Mutating a minibinder against a Flavobacteriia lipocalin-like domain-containing protein

Target sequence: MKKLAIYVFALTLTATGISSCGKYEEGPGFSLMSKKARVTNTWKLTKVEVNGQDNTPSESSYSLTMTLKDDETLSATYTIFTLPYNVTGTWAFSSDKSDLILTDNSGTSTNEIIRLTNKEMKLRQIDAGDTTVNTFTAQ

Starting binder, 73 residues: MKINQGKLYIAIVRLEKAIERIKKTEEYTDDDLELAEKVLEYLEQGGSVEKFEAKTEAGKILIKLFKKVLKNQ

Here is the predicted structure of the unmutated complex.
């Protein structure tokens, strides 16, 4: 009973939000993807910037593909000079959903989300004085 | 593994360039070993270097640098 009331309430809010003023483009049959739905994807690292400079390794030197699932699990495969590694862990948003928090057995990283669509994700981290921006492309 | 490790990406790109130079000169420096050491810190240590497959010239150079780093420790 409580779950059904929650679903009805959410649908009502979505329809009201779509028809609200200030937005000019959306009709009743269109819905927006949630931030969780957008981040839940398989992401390939396609660009790295460090302190505003392109520092993207060649594919033969480094590759990273990571999958974030709806159950908040994370799996990643990376290679360093063709040596493969597999990692599992978890992900979460920060409370205001401005950061993506990734956790594995080696620790936790906090990444500012500066772009997130269903096709592209840009994450920014400041670490030891360096600013790194990773651009991921949906696979 | 941690995403967005700027020091790792810098070290990998610099090591990539060093390996290309070593392919031509057949010589490496202490700076090249330092770069290899930084990258190795992100890899499993101990026996993991023996798991590398040296199918390319770059791979062979990388394995040589890693083995030298581990011997010096």
């Amino acid at each position: 009973m409580k779950k059904l009331a929650i679903y009805v309430f959410a649908l009502t809010l979505t329809a009201t939000g779509i028809s609200s003023c200030g937005k000019y483009e959306e009709g009743p049959g269109f819905s927006l993807m949630s931030k969780k739905a957008r981040v839940t994807n398989t992401w390939k690292l396609t660009k790295v910037e460090v302190n505003g400079q392109d520092n993207t390794p060649s594919e033969s030197s480094y590759s990273l593909t990571m999958t974030l699932k709806d159950d908040e699990t994370l799996s990643a495969t990376y290679t360093i000079f063709t040596l493969p590694y597999n990692v599992t862990g978890t992900w979460a948003f920060s409370s205001d959903k401005s950061d993506l928090i990734l956790t594995d057995n080696s620790g936790t990283s906090t990444n500012e989300i500066i772009r997130l669509t269903n096709k592209e994700m840009k994450l920014r981290q400041i670490d030891a004085g360096d600013t790194t921006v990773n651009t991921f492309t949906a696979q | 593994m941690k995403i967005n490790q700027g020091k790792l990406y810098i070290a990998i790109v610099r090591l990539e360039k060093a390996i290309e130079r070593i392919k031509k000169t057949e010589e490496y420096t202490d700076d090249d070993l330092e770069l290899a050491e930084k990258v190795l810190e992100y890899l499993e240590q101990g026996g993991s270097v023996e798991k590398f497959e040296a199918k390319t010239e770059a791979g062979k150079i990388l394995i040589k640098l890693f083995k030298k780093v581990l011997k010096n420790q």

All structures and binding effects here were computed, not observed. At the start, the binder's first helix lay across target strand residues Val48, Val50, Tyr62 and Thr132, reaching loop residues Pro57, Ser58, Ser61 and Phe81. Its second helix touched target Ile80 and Tyr85. Mutations always refer to the binder, and each design was compared with the working design, the best so far.

Design 1, p.Glu16His, was in summary a large predicted setback. Glu16, in the first helix, had hydrogen-bonded to target Ser58 and Ser61 and rested against Phe81. With histidine, no reliable pose emerged. A neutral ring may be a poor substitute for a carboxylate beside these hydroxyls.

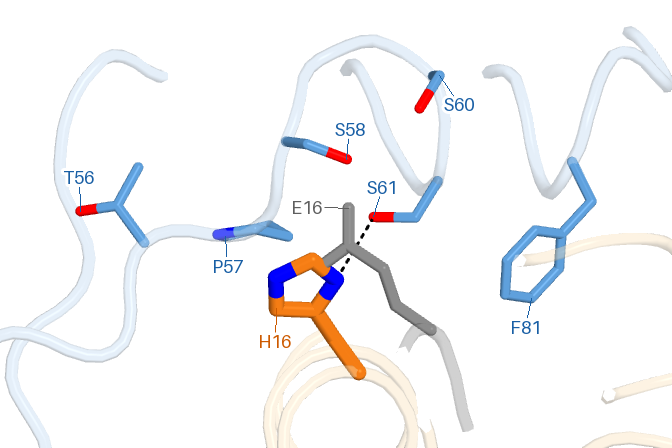
p.Glu16His, with the old side chain gray, the new one orange, and target residues including Ser58, Ser61 and Phe81 blue. Here and below, any dashes link polar atoms that lie close in one sampled model; only those that persist from model to model count as bonds in the text.

What p.Glu16Asp did to predicted binding in design 2 was strengthen it. Aspartate gave up the hydrogen bond to target Ser61 but kept the one to Ser58, and still lay against Ser61 and Phe81. Binder Tyr9 gained target Pro57, and the Met1 backbone bonded to target Ser109. The shorter acid perhaps let the helix sit closer. This became the working design.

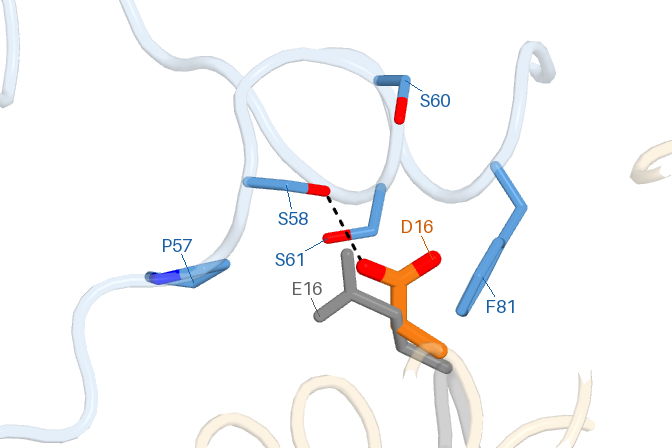
p.Glu16Asp beside target Ser58, Ser61 and Phe81.

Design 3, the p.Tyr9Phe/p.Asp16Gly variant, showed far poorer predicted binding and could not be placed with confidence. Tyr9, in the first helix, had nestled among target Leu45, Val48, Pro57, Tyr62 and Thr132. Phenylalanine removed its hydroxyl, while glycine removed the Ser58 partner and tends to loosen helices. Either could have been responsible.

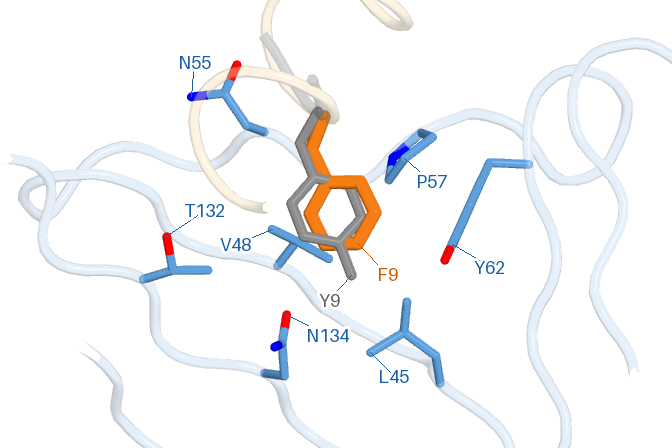
p.Tyr9Phe laid onto the earlier pose, near target Leu45, Val48, Pro57, Tyr62 and Thr132.

Predicted affinity after p.Glu44Met, design 4, was about unchanged. Neither side chain at this second-helix position held the target steadily. The pose shifted, with binder Asn4 leaving target Gln125 for Asp127, but the exchange brought no clear gain and methionine was not kept.

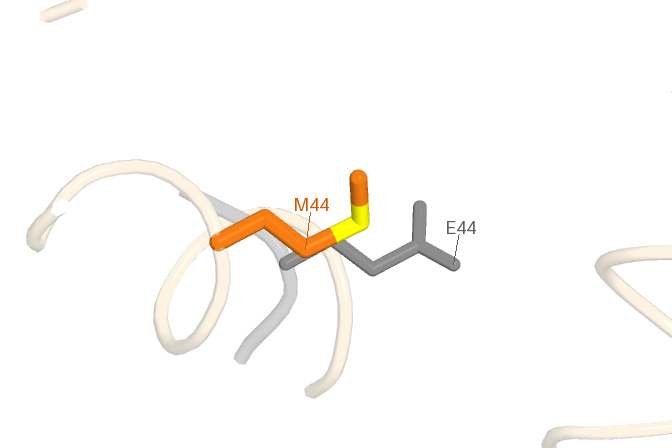
p.Glu44Met, with no target residue close enough to draw.

The binder with p.Glu37Arg, design 5, roughly matched the working design in the predictions. Neither glutamate nor arginine had a lasting target contact from this second-helix position, probably why reversing the charge mattered little. Met1 lost its bond to target Ser109 at no evident cost.

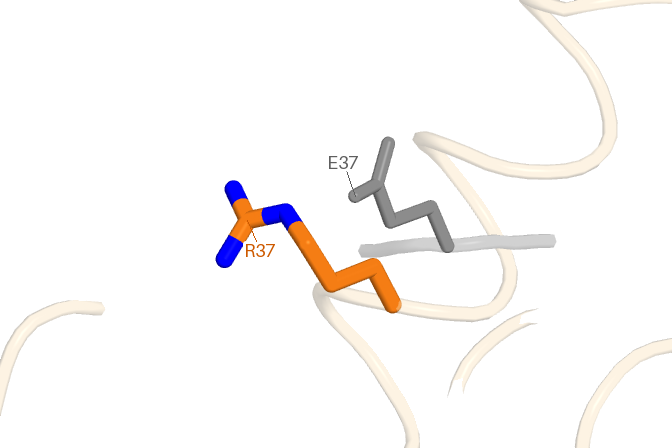
p.Glu37Arg, with no target residue within drawing range.

In design 6, the p.Ile3Val/p.Val13Leu change seemed to hurt predicted binding. Shortening Ile3, in the N-terminal loop, lost target Leu64. In the first helix, Val13 had touched target Asn55 and Pro57, whereas leucine reached only Pro57. As the pose moved, the salt bridge from binder Lys7 to target Asp130 broke and binder Ile10 left target Val50. The larger leucine may have displaced the helix, though it was not tested alone.

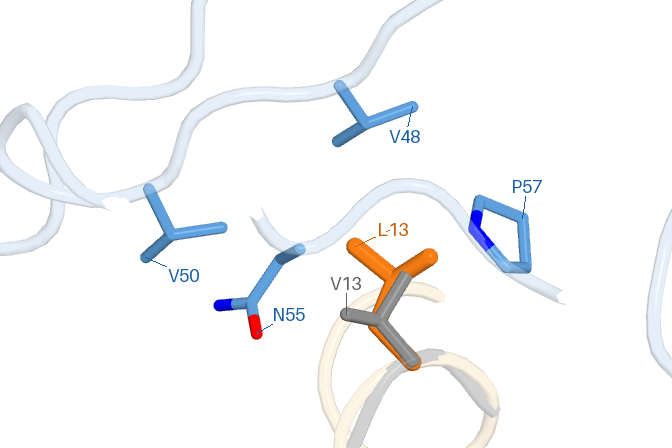
p.Val13Leu near target Val50, Asn55 and Pro57, with the old binder laid onto the new pose.

Design 7, p.Ile3Pro/p.Phe52Leu, amounted to a neutral change in predicted binding. Proline left target Leu64 and only grazed Asp127. In the loop after the second helix, Phe52 had touched target Phe81 and Leu83, and leucine kept only Leu83. Both lost contacts appeared dispensable.

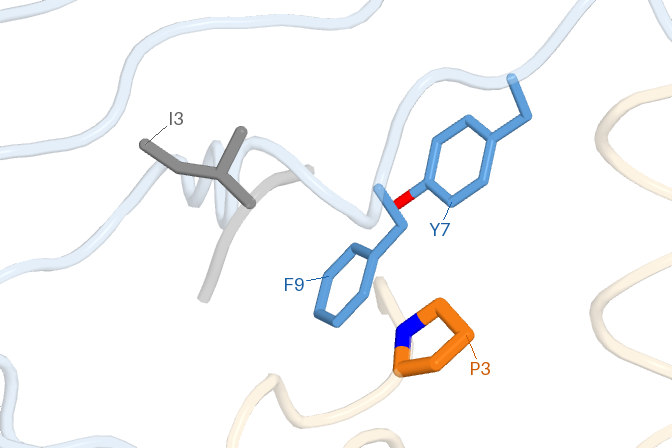
p.Ile3Pro near target Tyr7 and Phe9, with the old binder laid onto the new pose.

What p.Lys7Ala/p.Ile12Val did in design 8 was weaken predicted binding greatly. Both positions lay in the first helix. Alanine could not replace the salt bridge to target Asp130, while valine still met target Ser61, Tyr62 and Phe81, as isoleucine had. The lost charge pair was the more visible cause, but looser packing by the smaller valine could also have counted.

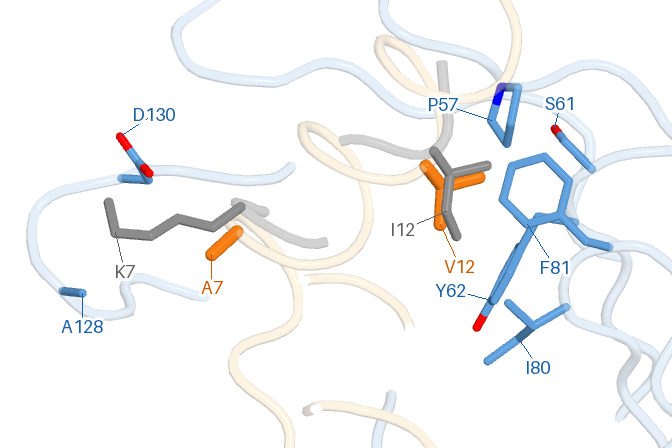
p.Lys7Ala/p.Ile12Val beside target Asp130, Ser61, Tyr62 and Phe81.

Design 9, the p.Asn4Ser variant, showed essentially unchanged predicted binding. Asn4, just before the first helix, had hydrogen-bonded to target Gln125. In a shifted pose, serine touched Asp127 and bonded to Asp130 instead, and binder Gln5 gained a bond to target Asn134. One set of polar contacts apparently paid for the other.

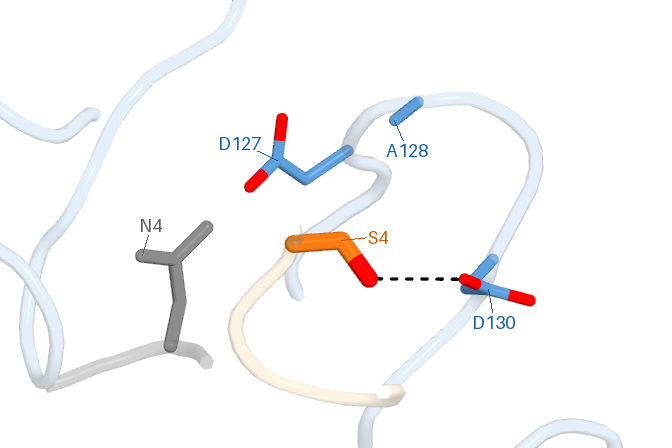
p.Asn4Ser near target Asp127 and Asp130, with the old binder laid onto the new pose.

Predicted affinity after p.Ile12Val/p.Leu15Phe, design 10, was sharply reduced, and the pose became uncertain. Ile12 and Leu15, a helical turn apart, had both leaned on target Phe81. Shrinking one and enlarging the other may have spoiled the fit around that ring. Both designs containing Val12 had now fared badly, but neither isolated it.

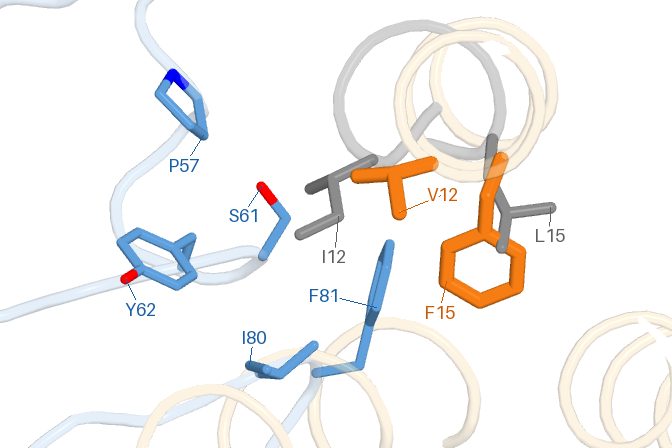
p.Ile12Val/p.Leu15Phe laid onto the earlier pose, near target Tyr62, Ile80 and Phe81.

The binder with p.Leu43Met/p.Leu70Pro, design 11, was predicted to fall far short of the working design. Leu43, in the second helix, had covered target Ile80 and Tyr85, but methionine moved to Leu83. Position 70, in the third helix and previously without a steady contact, took over Ile80 and Tyr85 and made a backbone hydrogen bond to Tyr85. Binder Tyr9 lost target Pro57. Proline disrupts helices, so the new contacts may have reflected a distorted binder.

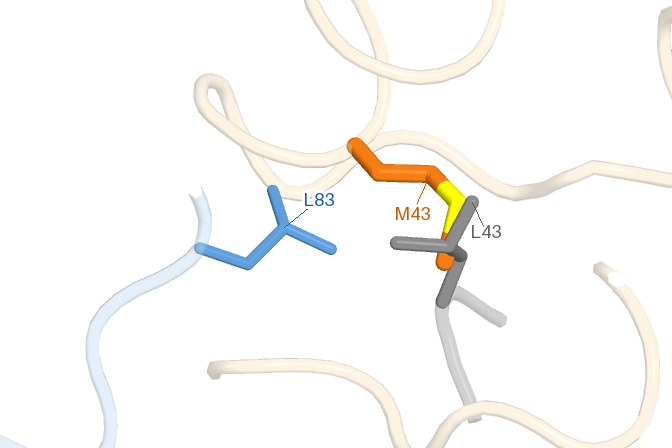
p.Leu43Met beside target Leu83, with the old binder laid onto the new pose.

In design 12, the p.Asp16Glu/p.Glu26Ile change seemed to hurt predicted binding badly, leaving no trustworthy pose. It undid the favorable shortening beside target Ser58 and made a loop residue with no steady target contact hydrophobic. The starting binder had docked with Glu16, so Ile26 may have added to the damage, though the contacts did not show how.

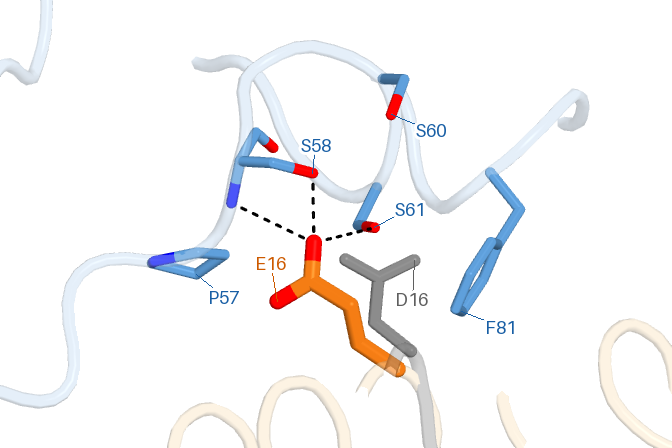
p.Asp16Glu beside target Ser58, Ser61 and Phe81.

Design 13, p.Gly46Pro/p.Phe52Ile, was overall neutral in the predictions. Both mutations fell in the loop after the second helix. Gly46 had only brushed target Tyr85, and proline made no steady contact. Ile52 kept target Leu83 and lost Phe81, just as leucine had, again suggesting that no ring was needed there. The pose shifted, bringing binder Asn4 to target Asp127 and Gln5 to Asn134.

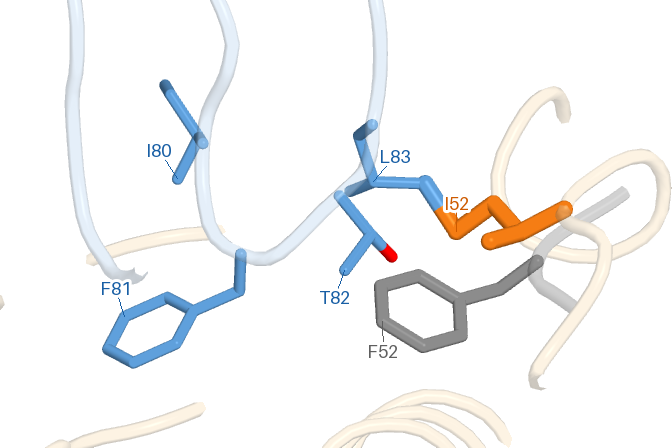
p.Phe52Ile near target Phe81 and Leu83.

What p.Tyr9Phe/p.Asp16Val did to predicted binding in design 14 was weaken it severely. The binder took a different pose, with Phe9 against target Leu64, Asn134 and Phe136, away from the tyrosine's pocket. Val16 touched target Ser61 and Phe81 but could not hydrogen-bond to Ser58. As in design 3, two polar groups vanished together, so their roles could not be separated.

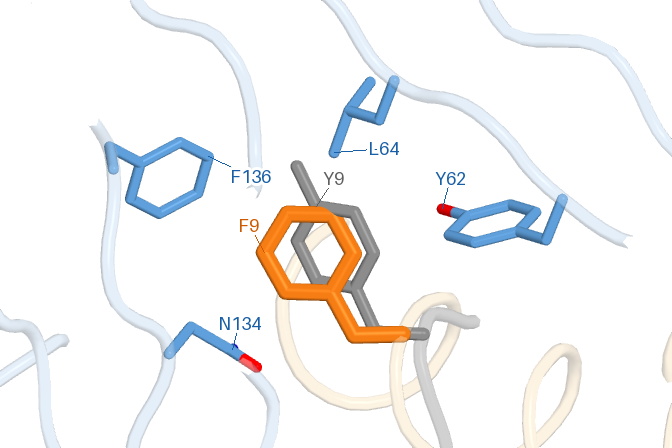
p.Tyr9Phe near target Leu64, Asn134 and Phe136, with the old binder laid onto the new pose.

Design 15, the p.Glu44Met/p.Leu65Val variant, showed better predicted binding. The pose shifted, and Met44 settled against target Leu4, Tyr7 and Ile80, a hydrophobic patch suited to its flexible, nonpolar side chain. Binder Ile3 gained packing and a backbone hydrogen bond with target Tyr7, and Asn4 bonded to the target Asp127 backbone. Position 65, in the third helix, had no steady target contact before or after. Since Met44 alone had been neutral, Val65 probably acted indirectly, perhaps adjusting the helices so that methionine could reach the patch. This became the working design.

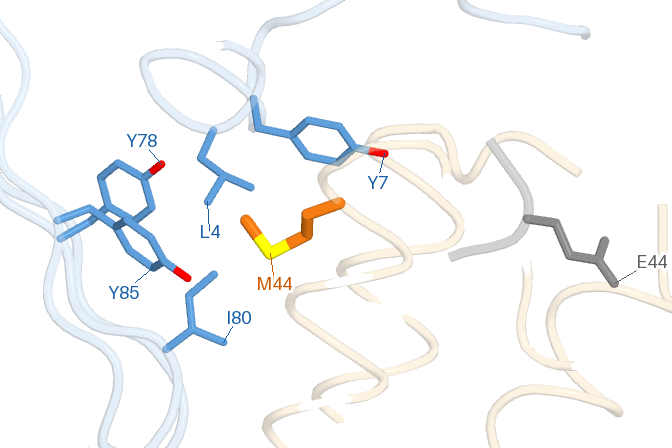
p.Glu44Met near target Leu4, Tyr7 and Ile80, with the old binder laid onto the new pose.

Predicted affinity after p.Asn4Ser, design 16, was about the same on this new background. Serine kept asparagine's contact with target Asp127 and its hydrogen bond to Asp130. It lost the bond to the Asp127 backbone, but binder Gln5 gained a bond to that residue, perhaps compensating, while Tyr9 lost its packing with target Asn134. Asn4 was retained.

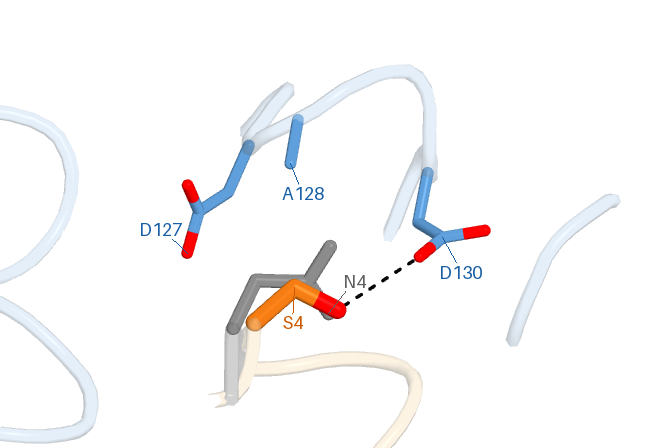
p.Asn4Ser beside target Asp127 and Asp130.

The best overall was design 15, carrying p.Glu16Asp/p.Glu44Met/p.Leu65Val. It was predicted to bind far better than the start, with a confidently modelled interface.

Final sequence: MKINQGKLYIAIVRLDKAIERIKKTEEYTDDDLELAEKVLEYLMQGGSVEKFEAKTEAGKILIKVFKKVLKNQ

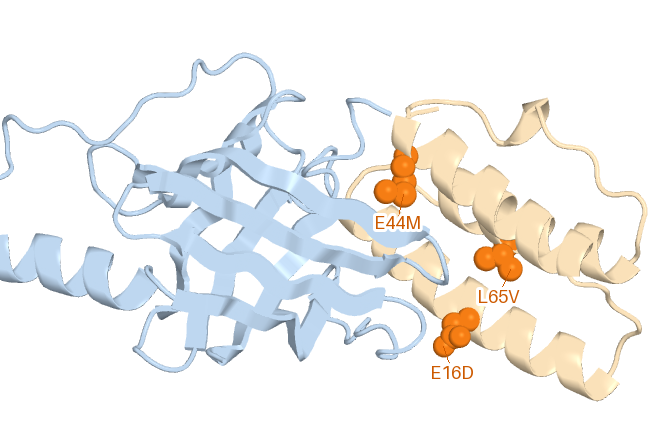
The final complex, with the target pale blue, the binder pale orange, and Asp16, Met44 and Val65 as orange spheres.

The predictions favored an interface carried by the binder's first helix, most clearly with a short acid at position 16 facing target Ser58. They also favored keeping positively charged Lys7 opposite target Asp130, Tyr9 in the pocket around Val48, Pro57 and Tyr62, compact Val13 by Asn55, and aliphatic Ile12 and Leu15 against Phe81, although these were only tested in paired mutations. In the final model, Tyr9 also hydrogen-bonded to target Asn134. On the second helix, hydrophobic Met44 against target Leu4, Tyr7 and Ile80 was favored when accompanied by Val65.

Position 4 accepted either of two small polar side chains, and position 52 accepted aliphatic ones. The predictions argued against histidine at 16, stripping the polar groups from 9 and 16 together, and combinations that removed Lys7, shrank Ile12 or put proline in the third helix.